The binder covered a mostly helical surface of its target, an archaeal response regulator. On one side lay a helix studded with charged and nonpolar side chains, in the middle a short strand, and on the other side a helix running from an acidic end to a pair of aromatic residues. The binder, a 63-residue minibinder, laid two helices across this surface.

Target sequence: MSEPTPLVVSVEDNPADVRLIEEGVAAVDRDIDFRVYNNGRNAIEQLTGDGGVPAESVQLVLLDLNIPGKSGLEILRYLRKDSELDAVPILTVSSSENPDDIRRVYESSANAYLTKPTDPDEFIQMITAAVRFWMPPISSSTTND

Starting binder: SAEEIIEELEELTPEANKSFREYLESLKKNGDSKDTEKALKRFQKTARKIERLRRKLRKELKQ

Computed backbone of the complex, before any changes:
């Protein structure tokens, strides 16, 4: 009865967006831990190395490309170099659909590029649907071939 | 080739975002209707194709 609770991580510094993301994750009909880092350097430290977040618990990362300090693309590249996080779905979230940014995130192995809706209810629903689609099932990988 | 995969990903990403917005709009206007479910499935299909292409691209770029 003590399986680890899946963890969804958000790297986002806008407090209004954080609330919407948290609400979207909470609306998923599953027991999910949620953590937010508003600074990309802190996210990297906590998710890799000696940060204390067990890498195997992280099931999804939501990464805002517009984070002050270290750019979202730099964060994405750093997370993908970590062998324990290499397989974890990383969804980039942006206010625009700039083709150059889309190219760059996929070159750095993001799983998706999602455009932030301006309507708050749509934003919440986008997060809920994204978690359902990209986060593995509760009993993930119970069998191997 | 890697460039062909990237071009496909660039093309599919707006399509995935559009189908996702259509799902959200339908959910708001029509609830859990068959139109809403069709929009969700279209998004899911496009998203799975993007994931397969992303994996293929990663293997190409490791060369």
């Amino acid at each position: 009865m003590s399986e680890p609770t899946p963890l969804v991580v958000s790297v986002e510094d806008n407090p209004a967006d954080v609330r919407l993301i948290e609400e979207g994750v909470a609306a998923v009909d599953r027991d999910i831990d949620f953590r937010v880092y508003n600074n990309g350097r802190n996210a990297i430290e906590q998710l890799t190395g000696d940060g204390g977040v067990p890498a195997e618990s992280v099931q999804l990362v939501l990464l805002d490309l517009n984070i002050p300090g270290k750019s979202g693309l730099e964060i994405l590249r750093y997370l993908r170099k970590d062998s324990e996080l290499d397989a974890v779905p990383i969804l980039t979230v942006s206010s625009s659909e700039n083709p150059d940014d889309i190219r760059r995130v996929y070159e750095s192995s993001a799983n998706a590029y999602l455009t932030k809706p301006t309507d708050p209810d749509e934003f919440i629903q986008m997060i809920t649907a994204a978690v359902r689609f990209w986060m593995p099932p509760i009993s993930s990988s119970t069998t191997n071939d | 080739s890697a460039e062909e995969i990237i071009e496909e990903l660039e093309e599919l990403t707006p399509e995935a975002n559009k189908s996702f917005r259509e799902y959200l709009e339908s959910l708001k206007k029509n609830g859990d209707s068959k139109d809403t479910e069709k929009a969700l499935k279209r998004f899911q299909k496009t998203a799975r194709k993007i994931e397969r292409l992303r994996r293929k691209l990663r293997k190409e770029l490791k060369q």

Every structure and binding outcome described here was predicted by computer, and none was measured. Each mutant was built on and compared with the current lead, the best design up to that point.

## Arginine in place of Glu25

Arginine in place of Glu25, on the binder's first helix, ranked higher than the starting design. The glutamate had sat near the target's Glu122, negative beside negative, whereas the arginine formed a salt bridge with it. Relief of that repulsion was a likely reason for the gain, although contacts also shifted elsewhere. This mutant became the current lead.

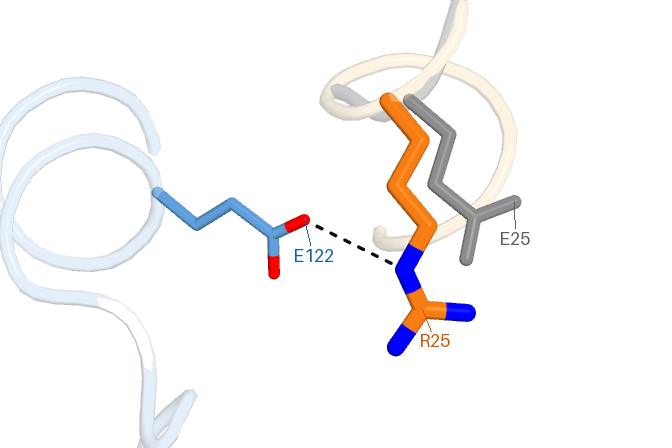
Arginine (orange) in place of the binder's Glu25 (gray), with the target's Glu122 in blue. Dashes in these pictures mark polar contacts in a single prediction; some don't hold up in repeat predictions, and the text doesn't count them.

## Isoleucine in place of Phe43

On the binder's second helix, isoleucine in place of Phe43 ranked far lower. The phenylalanine had rested against the target's Trp134. The mutant could not be placed reliably on the target, leaving no new contacts to interpret, and Phe43 stayed.

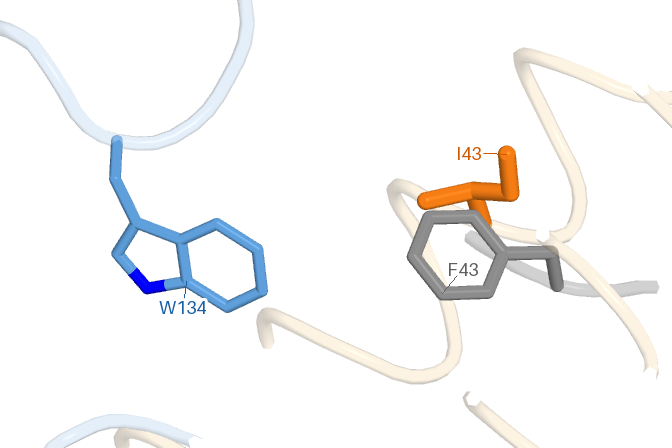
Isoleucine in place of the binder's Phe43, with the target's Trp134.

## Leucine in place of Ile6

Leucine in place of Ile6, early in the binder's first helix, was predicted to improve binding. Both side chains lay against the target's Arg103 and Glu107, so the contacts did not explain the gain. Leucine branches farther from the backbone and generally suits a helix better, which may have helped. The substitution was carried forward.

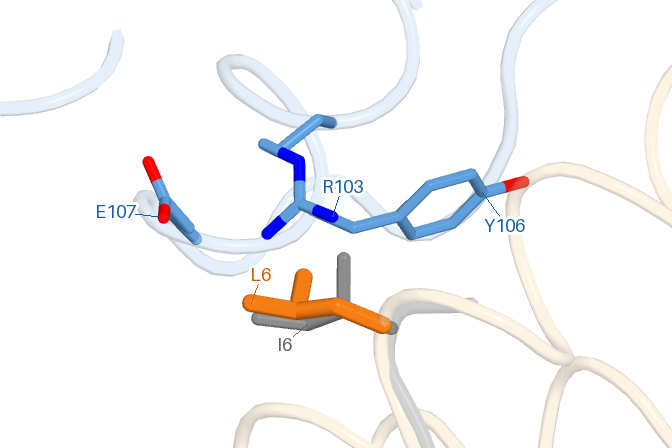
Leucine in place of the binder's Ile6, with the target's Arg103, Tyr106 and Glu107.

## Isoleucine in place of Phe43, with Leu6 present

Made in the new lead, isoleucine in place of Phe43 ranked worse and was dropped. Here the phenylalanine touched the target's Phe133 and Trp134, while isoleucine reached only Phe133. A short, branched side chain probably could not span this aromatic patch as a broad ring did.

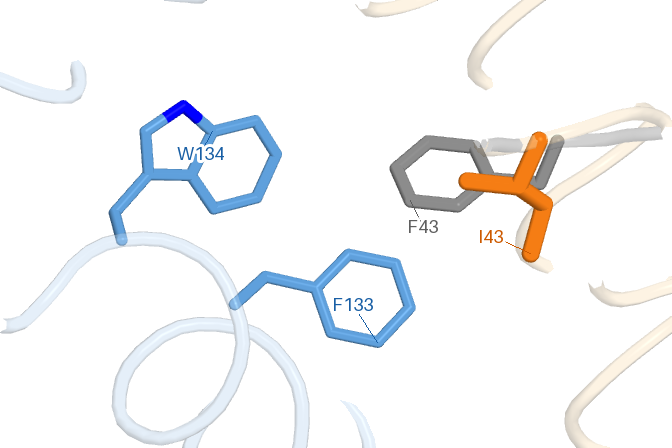
Isoleucine in place of the binder's Phe43, with the target's Phe133 and Trp134.

## Tyrosine in place of Thr13

Tyrosine in place of Thr13, midway along the binder's first helix, was predicted to impair binding severely. The threonine had nestled against the target's Ile102 and Tyr113, and the mutant yielded no trustworthy arrangement of the complex. The site plausibly lacked room for a large ring. The current lead kept its threonine.

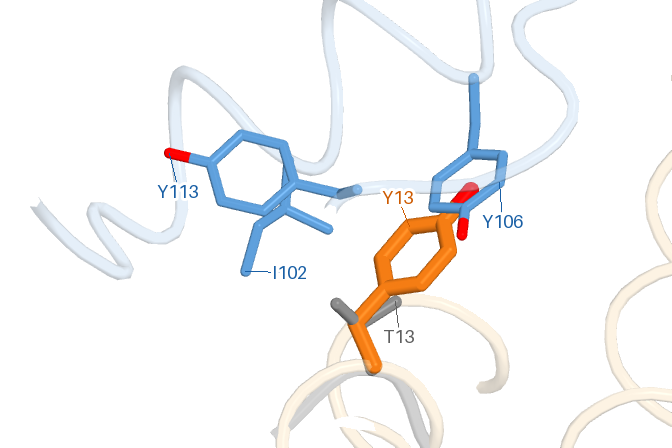
Tyrosine in place of the binder's Thr13, laid onto the earlier design's pose, with the target's Ile102, Tyr106 and Tyr113.

## Isoleucine in place of Arg21

With isoleucine in place of Arg21 on the binder's first helix, predicted affinity was about the same. A salt bridge to the target's Glu97 gave way to a nonpolar contact with its Pro117. The two interactions may have been of similar worth, and the substitution was not adopted.

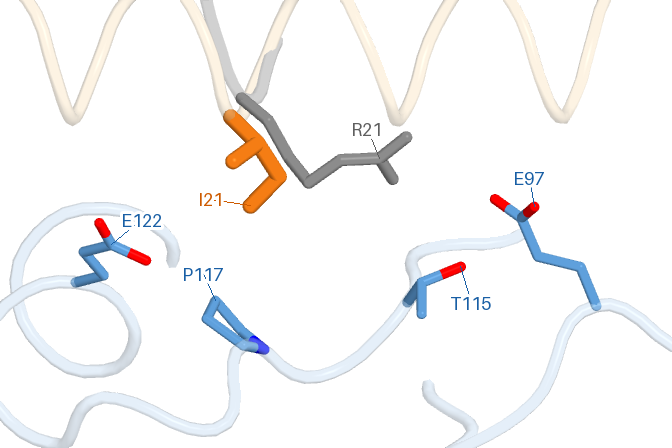
Isoleucine in place of the binder's Arg21, with the target's Glu97, Thr115, Pro117 and Glu122.

## Lysine in place of Leu6

The mutant with lysine in place of Leu6 ranked far worse and was set aside. Like leucine, the lysine lay along the target's Arg103 and Glu107, and it even added a salt bridge to Glu107. However, the binder's Glu10 lost its close fit against Arg103.

These changes did not fully account for so large a drop. Perhaps a positive charge was unwelcome beside Arg103, and the carbon stems of the target's charged side chains were better served by a nonpolar partner.

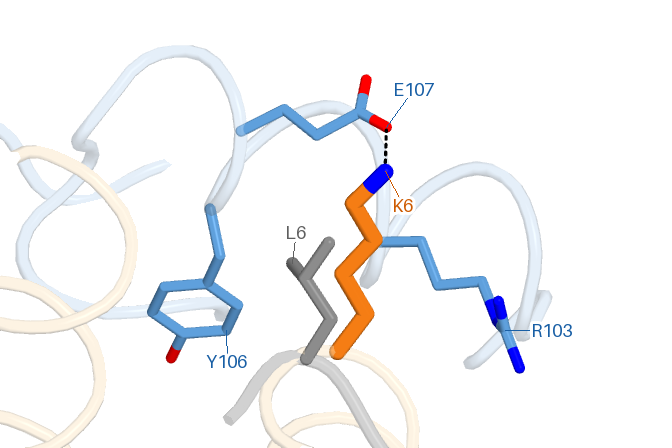
Lysine in place of the binder's Leu6, with the target's Arg103, Tyr106 and Glu107.

## Lysine in place of Arg58, alanine in place of Lys62

Near the end of the binder's second helix, lysine in place of Arg58 and alanine in place of Lys62 together left the ranking essentially unchanged. Lys58 preserved the arginine's salt bridge to the target's Asp86 but not its hydrogen bond to that residue's backbone. Lys62 had only grazed Asp86, and the alanine made no lasting contact. The surviving charge pair may have been enough here. Neither substitution was kept.

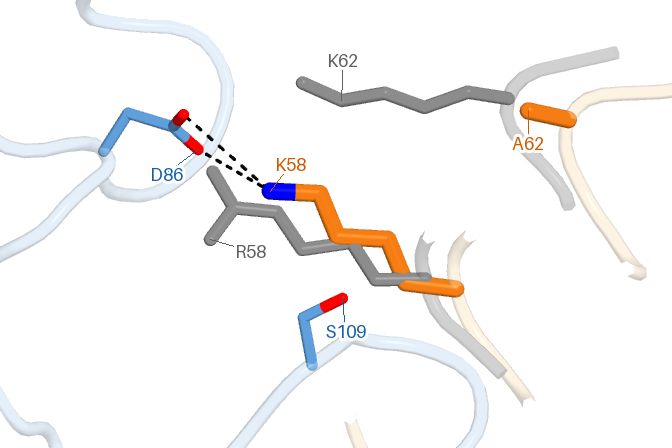
Lysine in place of the binder's Arg58 and alanine in place of its Lys62, with the target's Asp86 and Ser109.

## Valine in place of Glu10

Valine in place of Glu10, on the binder's first helix, gave higher predicted affinity. The glutamate had leaned on the target's Arg103 and formed a salt bridge with it. Valine gave up the bridge but still touched Arg103, and it also met the target's Pro99 and Ile102. Covering this small nonpolar patch was apparently worth more than the charge pair, and the mutant became the current lead.

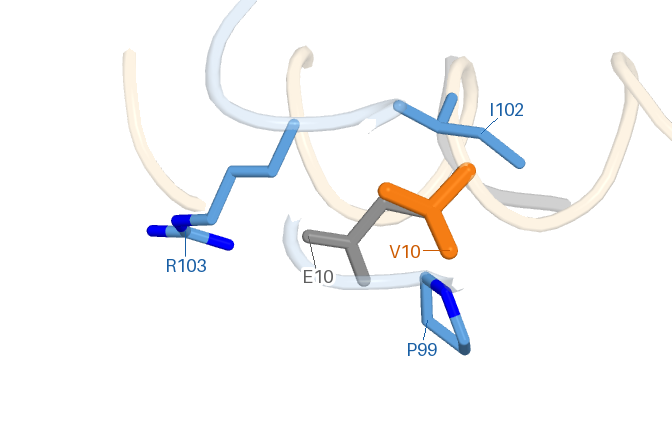
Valine in place of the binder's Glu10, with the target's Pro99, Ile102 and Arg103.

## Isoleucine in place of Phe43, with Val10 present

In this background, isoleucine in place of Phe43 ranked lower. Where the ring had met the target's Phe133 and Trp134, isoleucine found no consistent partner, and the binder's neighboring Gln44 also lost touch with Phe133. Poorer coverage of the aromatic patch was again the likely cause. Phenylalanine remained.

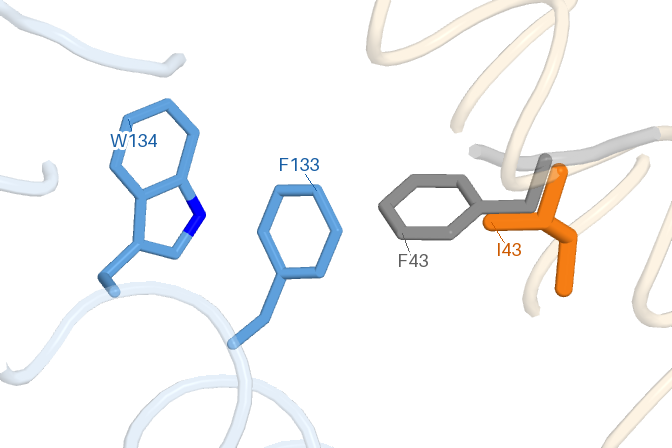
Isoleucine in place of the binder's Phe43, shown with Phe133 and Trp134 of the target.

## Phenylalanine in place of Leu24

Phenylalanine in place of Leu24, late in the binder's first helix, ranked about level with the current lead. Leucine had touched the target's Gln125 and Met126. The ring kept Gln125 but traded Met126 for the acidic Asp121 and Glu122. Meanwhile, the binder's Asn17 rearranged its hydrogen bonds, and both it and the binder's Phe20 lost contact with the target's Leu114. Gains and losses seemed to cancel, and the lead was unchanged.

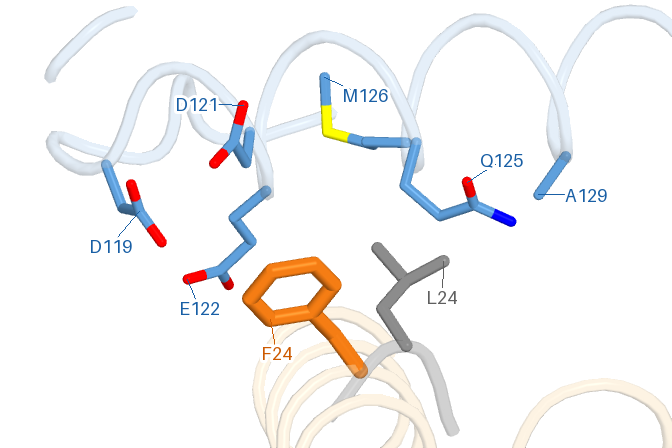
Phenylalanine in place of the binder's Leu24, with target residues including Asp121, Glu122, Gln125 and Met126.

## Phenylalanine in place of Leu24, histidine in place of Lys28

Combining phenylalanine in place of Leu24 with histidine in place of Lys28, one turn along the helix, was predicted to improve binding. This time Phe24 kept the target's Gln125 and Met126 while adding Glu122. Lys28 had only brushed the target's Asp119 and Asp121, whereas histidine settled against Gln125. The binder's Phe20 also gained the target's Ala130 and Trp134, and the binder's Tyr23 reached Ala129.

Since Phe24 alone had made little difference, histidine appeared to tip the balance, perhaps by letting the helix seat more snugly. It was never tested alone, so it may have needed the phenylalanine. Both were carried forward.

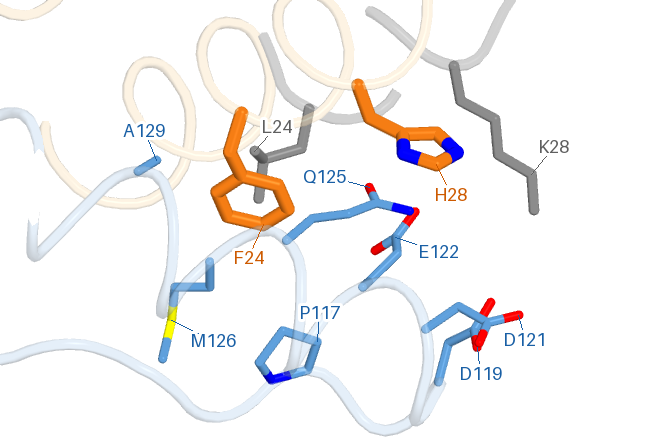
Phenylalanine in place of the binder's Leu24 and histidine in place of its Lys28, with target residues including Glu122, Gln125, Met126 and Ala129.

## Methionine in place of Phe43

With methionine in place of Phe43, predicted affinity was far lower. The side chain left the target's Phe133 and Trp134 for Ala129. Some contacts appeared elsewhere, but the binder's Phe20 lost the target's Met126 and Ala130, and Phe24 lost the target's Glu122. Methionine and isoleucine are both nonpolar, so their results suggested that this site needed the size or flat shape of the ring. The mutant was discarded.

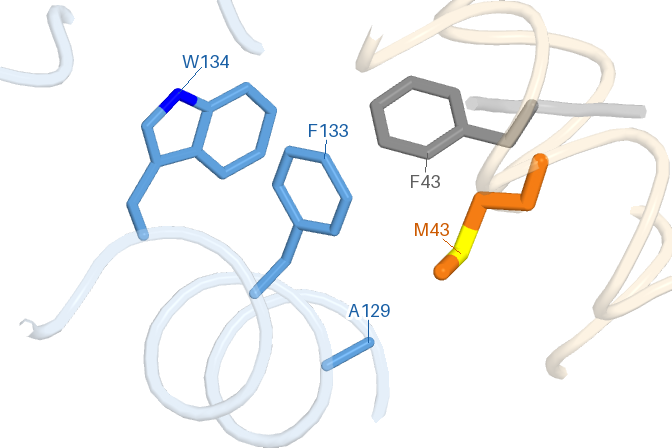
Methionine in place of the binder's Phe43, with the target's Ala129, Phe133 and Trp134.

## Tyrosine in place of Phe24

Tyrosine in place of Phe24 made no appreciable difference to the ranking. The ring still lay against the target's Gln125 and Met126, though no longer against Glu122. The added hydroxyl seemed tolerated without offering an advantage, and the current lead retained Phe24.

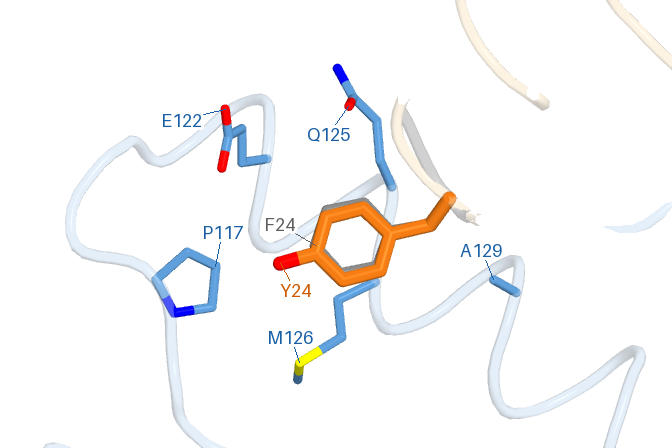
Tyrosine in place of the binder's Phe24, with target residues including Glu122, Gln125 and Met126.

## Valine in place of Arg25

Valine in place of Arg25 ranked much the same as the current lead and was not taken up. Valine lost the salt bridge to the target's Glu122 and made only glancing contact with that residue and Gln125. This suggested that the earlier gain at position 25 came largely from removing the glutamate. However, the binder's Arg21 now paired with Glu122 and may have compensated for the missing bridge.

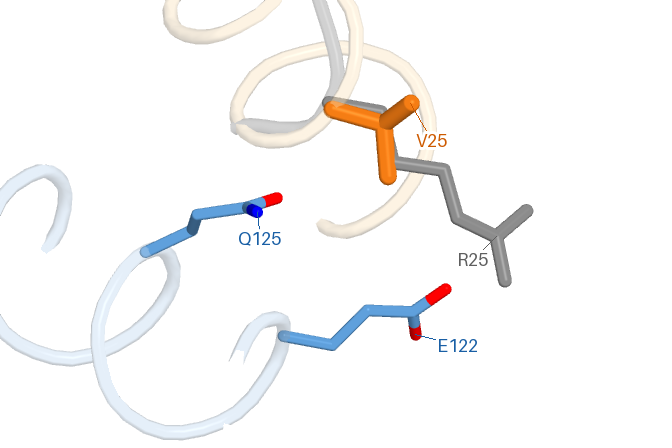
Valine in place of the binder's Arg25, with the target's Glu122 and Gln125.

## Asparagine in place of Glu3, lysine in place of Gln44

Asparagine in place of Glu3, together with lysine in place of Gln44, left predicted affinity about where it was. At the tip of the binder's first helix, Asn3 lost the glutamate's salt bridge to the target's Arg103 and found no stable alternative. On the second helix, Lys44 rested on the target's Phe133 as glutamine had. Both positions looked tolerant, though opposing effects could have cancelled. Neither substitution was retained.

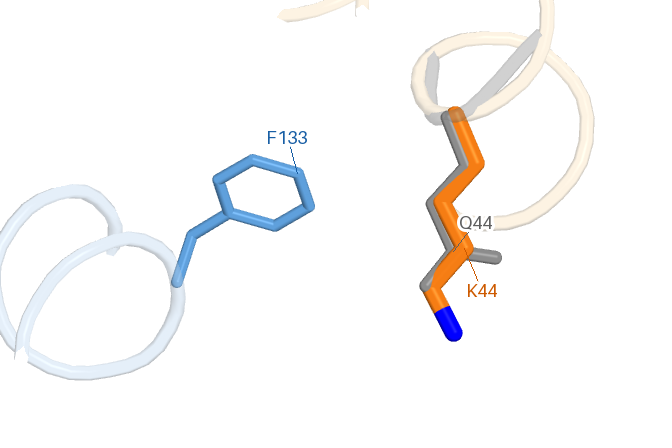
Lysine in place of the binder's Gln44, with the target's Phe133.

## The final design and what the target favored

The best design carried leucine in place of Ile6, valine in place of Glu10, phenylalanine in place of Leu24, arginine in place of Glu25 and histidine in place of Lys28. It ranked far higher than the starting binder, and its interface was predicted with confidence.

Final binder: SAEEILEELVELTPEANKSFREYFRSLHKNGDSKDTEKALKRFQKTARKIERLRRKLRKELKQ

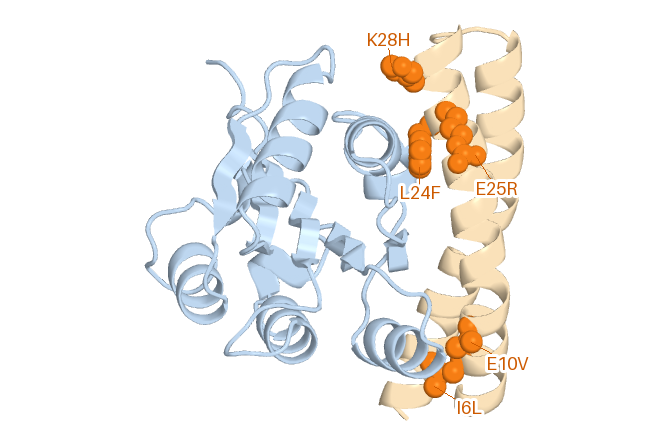
The whole final complex, with the target in pale blue, the binder in pale orange and the side chains that differ from the start as orange spheres.

The predictions favored well-fitted nonpolar side chains, even beside charged target residues. Facing the target's helix from Pro99 to Glu107, that meant leucine at binder position 6 and valine at 10, along with a compact residue such as threonine at 13. In the middle, the binder's Asn17 hydrogen-bonded to the backbone of the target's strand and its Phe20 covered a broad nonpolar patch, though neither was varied.

Against the target's other helix, the predictions favored phenylalanine at binder position 43 to meet Phe133 and Trp134, and phenylalanine or tyrosine at 24 combined with histidine at 28 near Gln125. Position 25, facing the target's Glu122, accepted either arginine or valine.

Individual salt bridges were often dispensable, and adding one did not guarantee a better rank. The choices the predictions argued against were a negative charge at binder position 25, lysine at 6, a bulky ring at 13 and the loss of the aromatic ring at 43.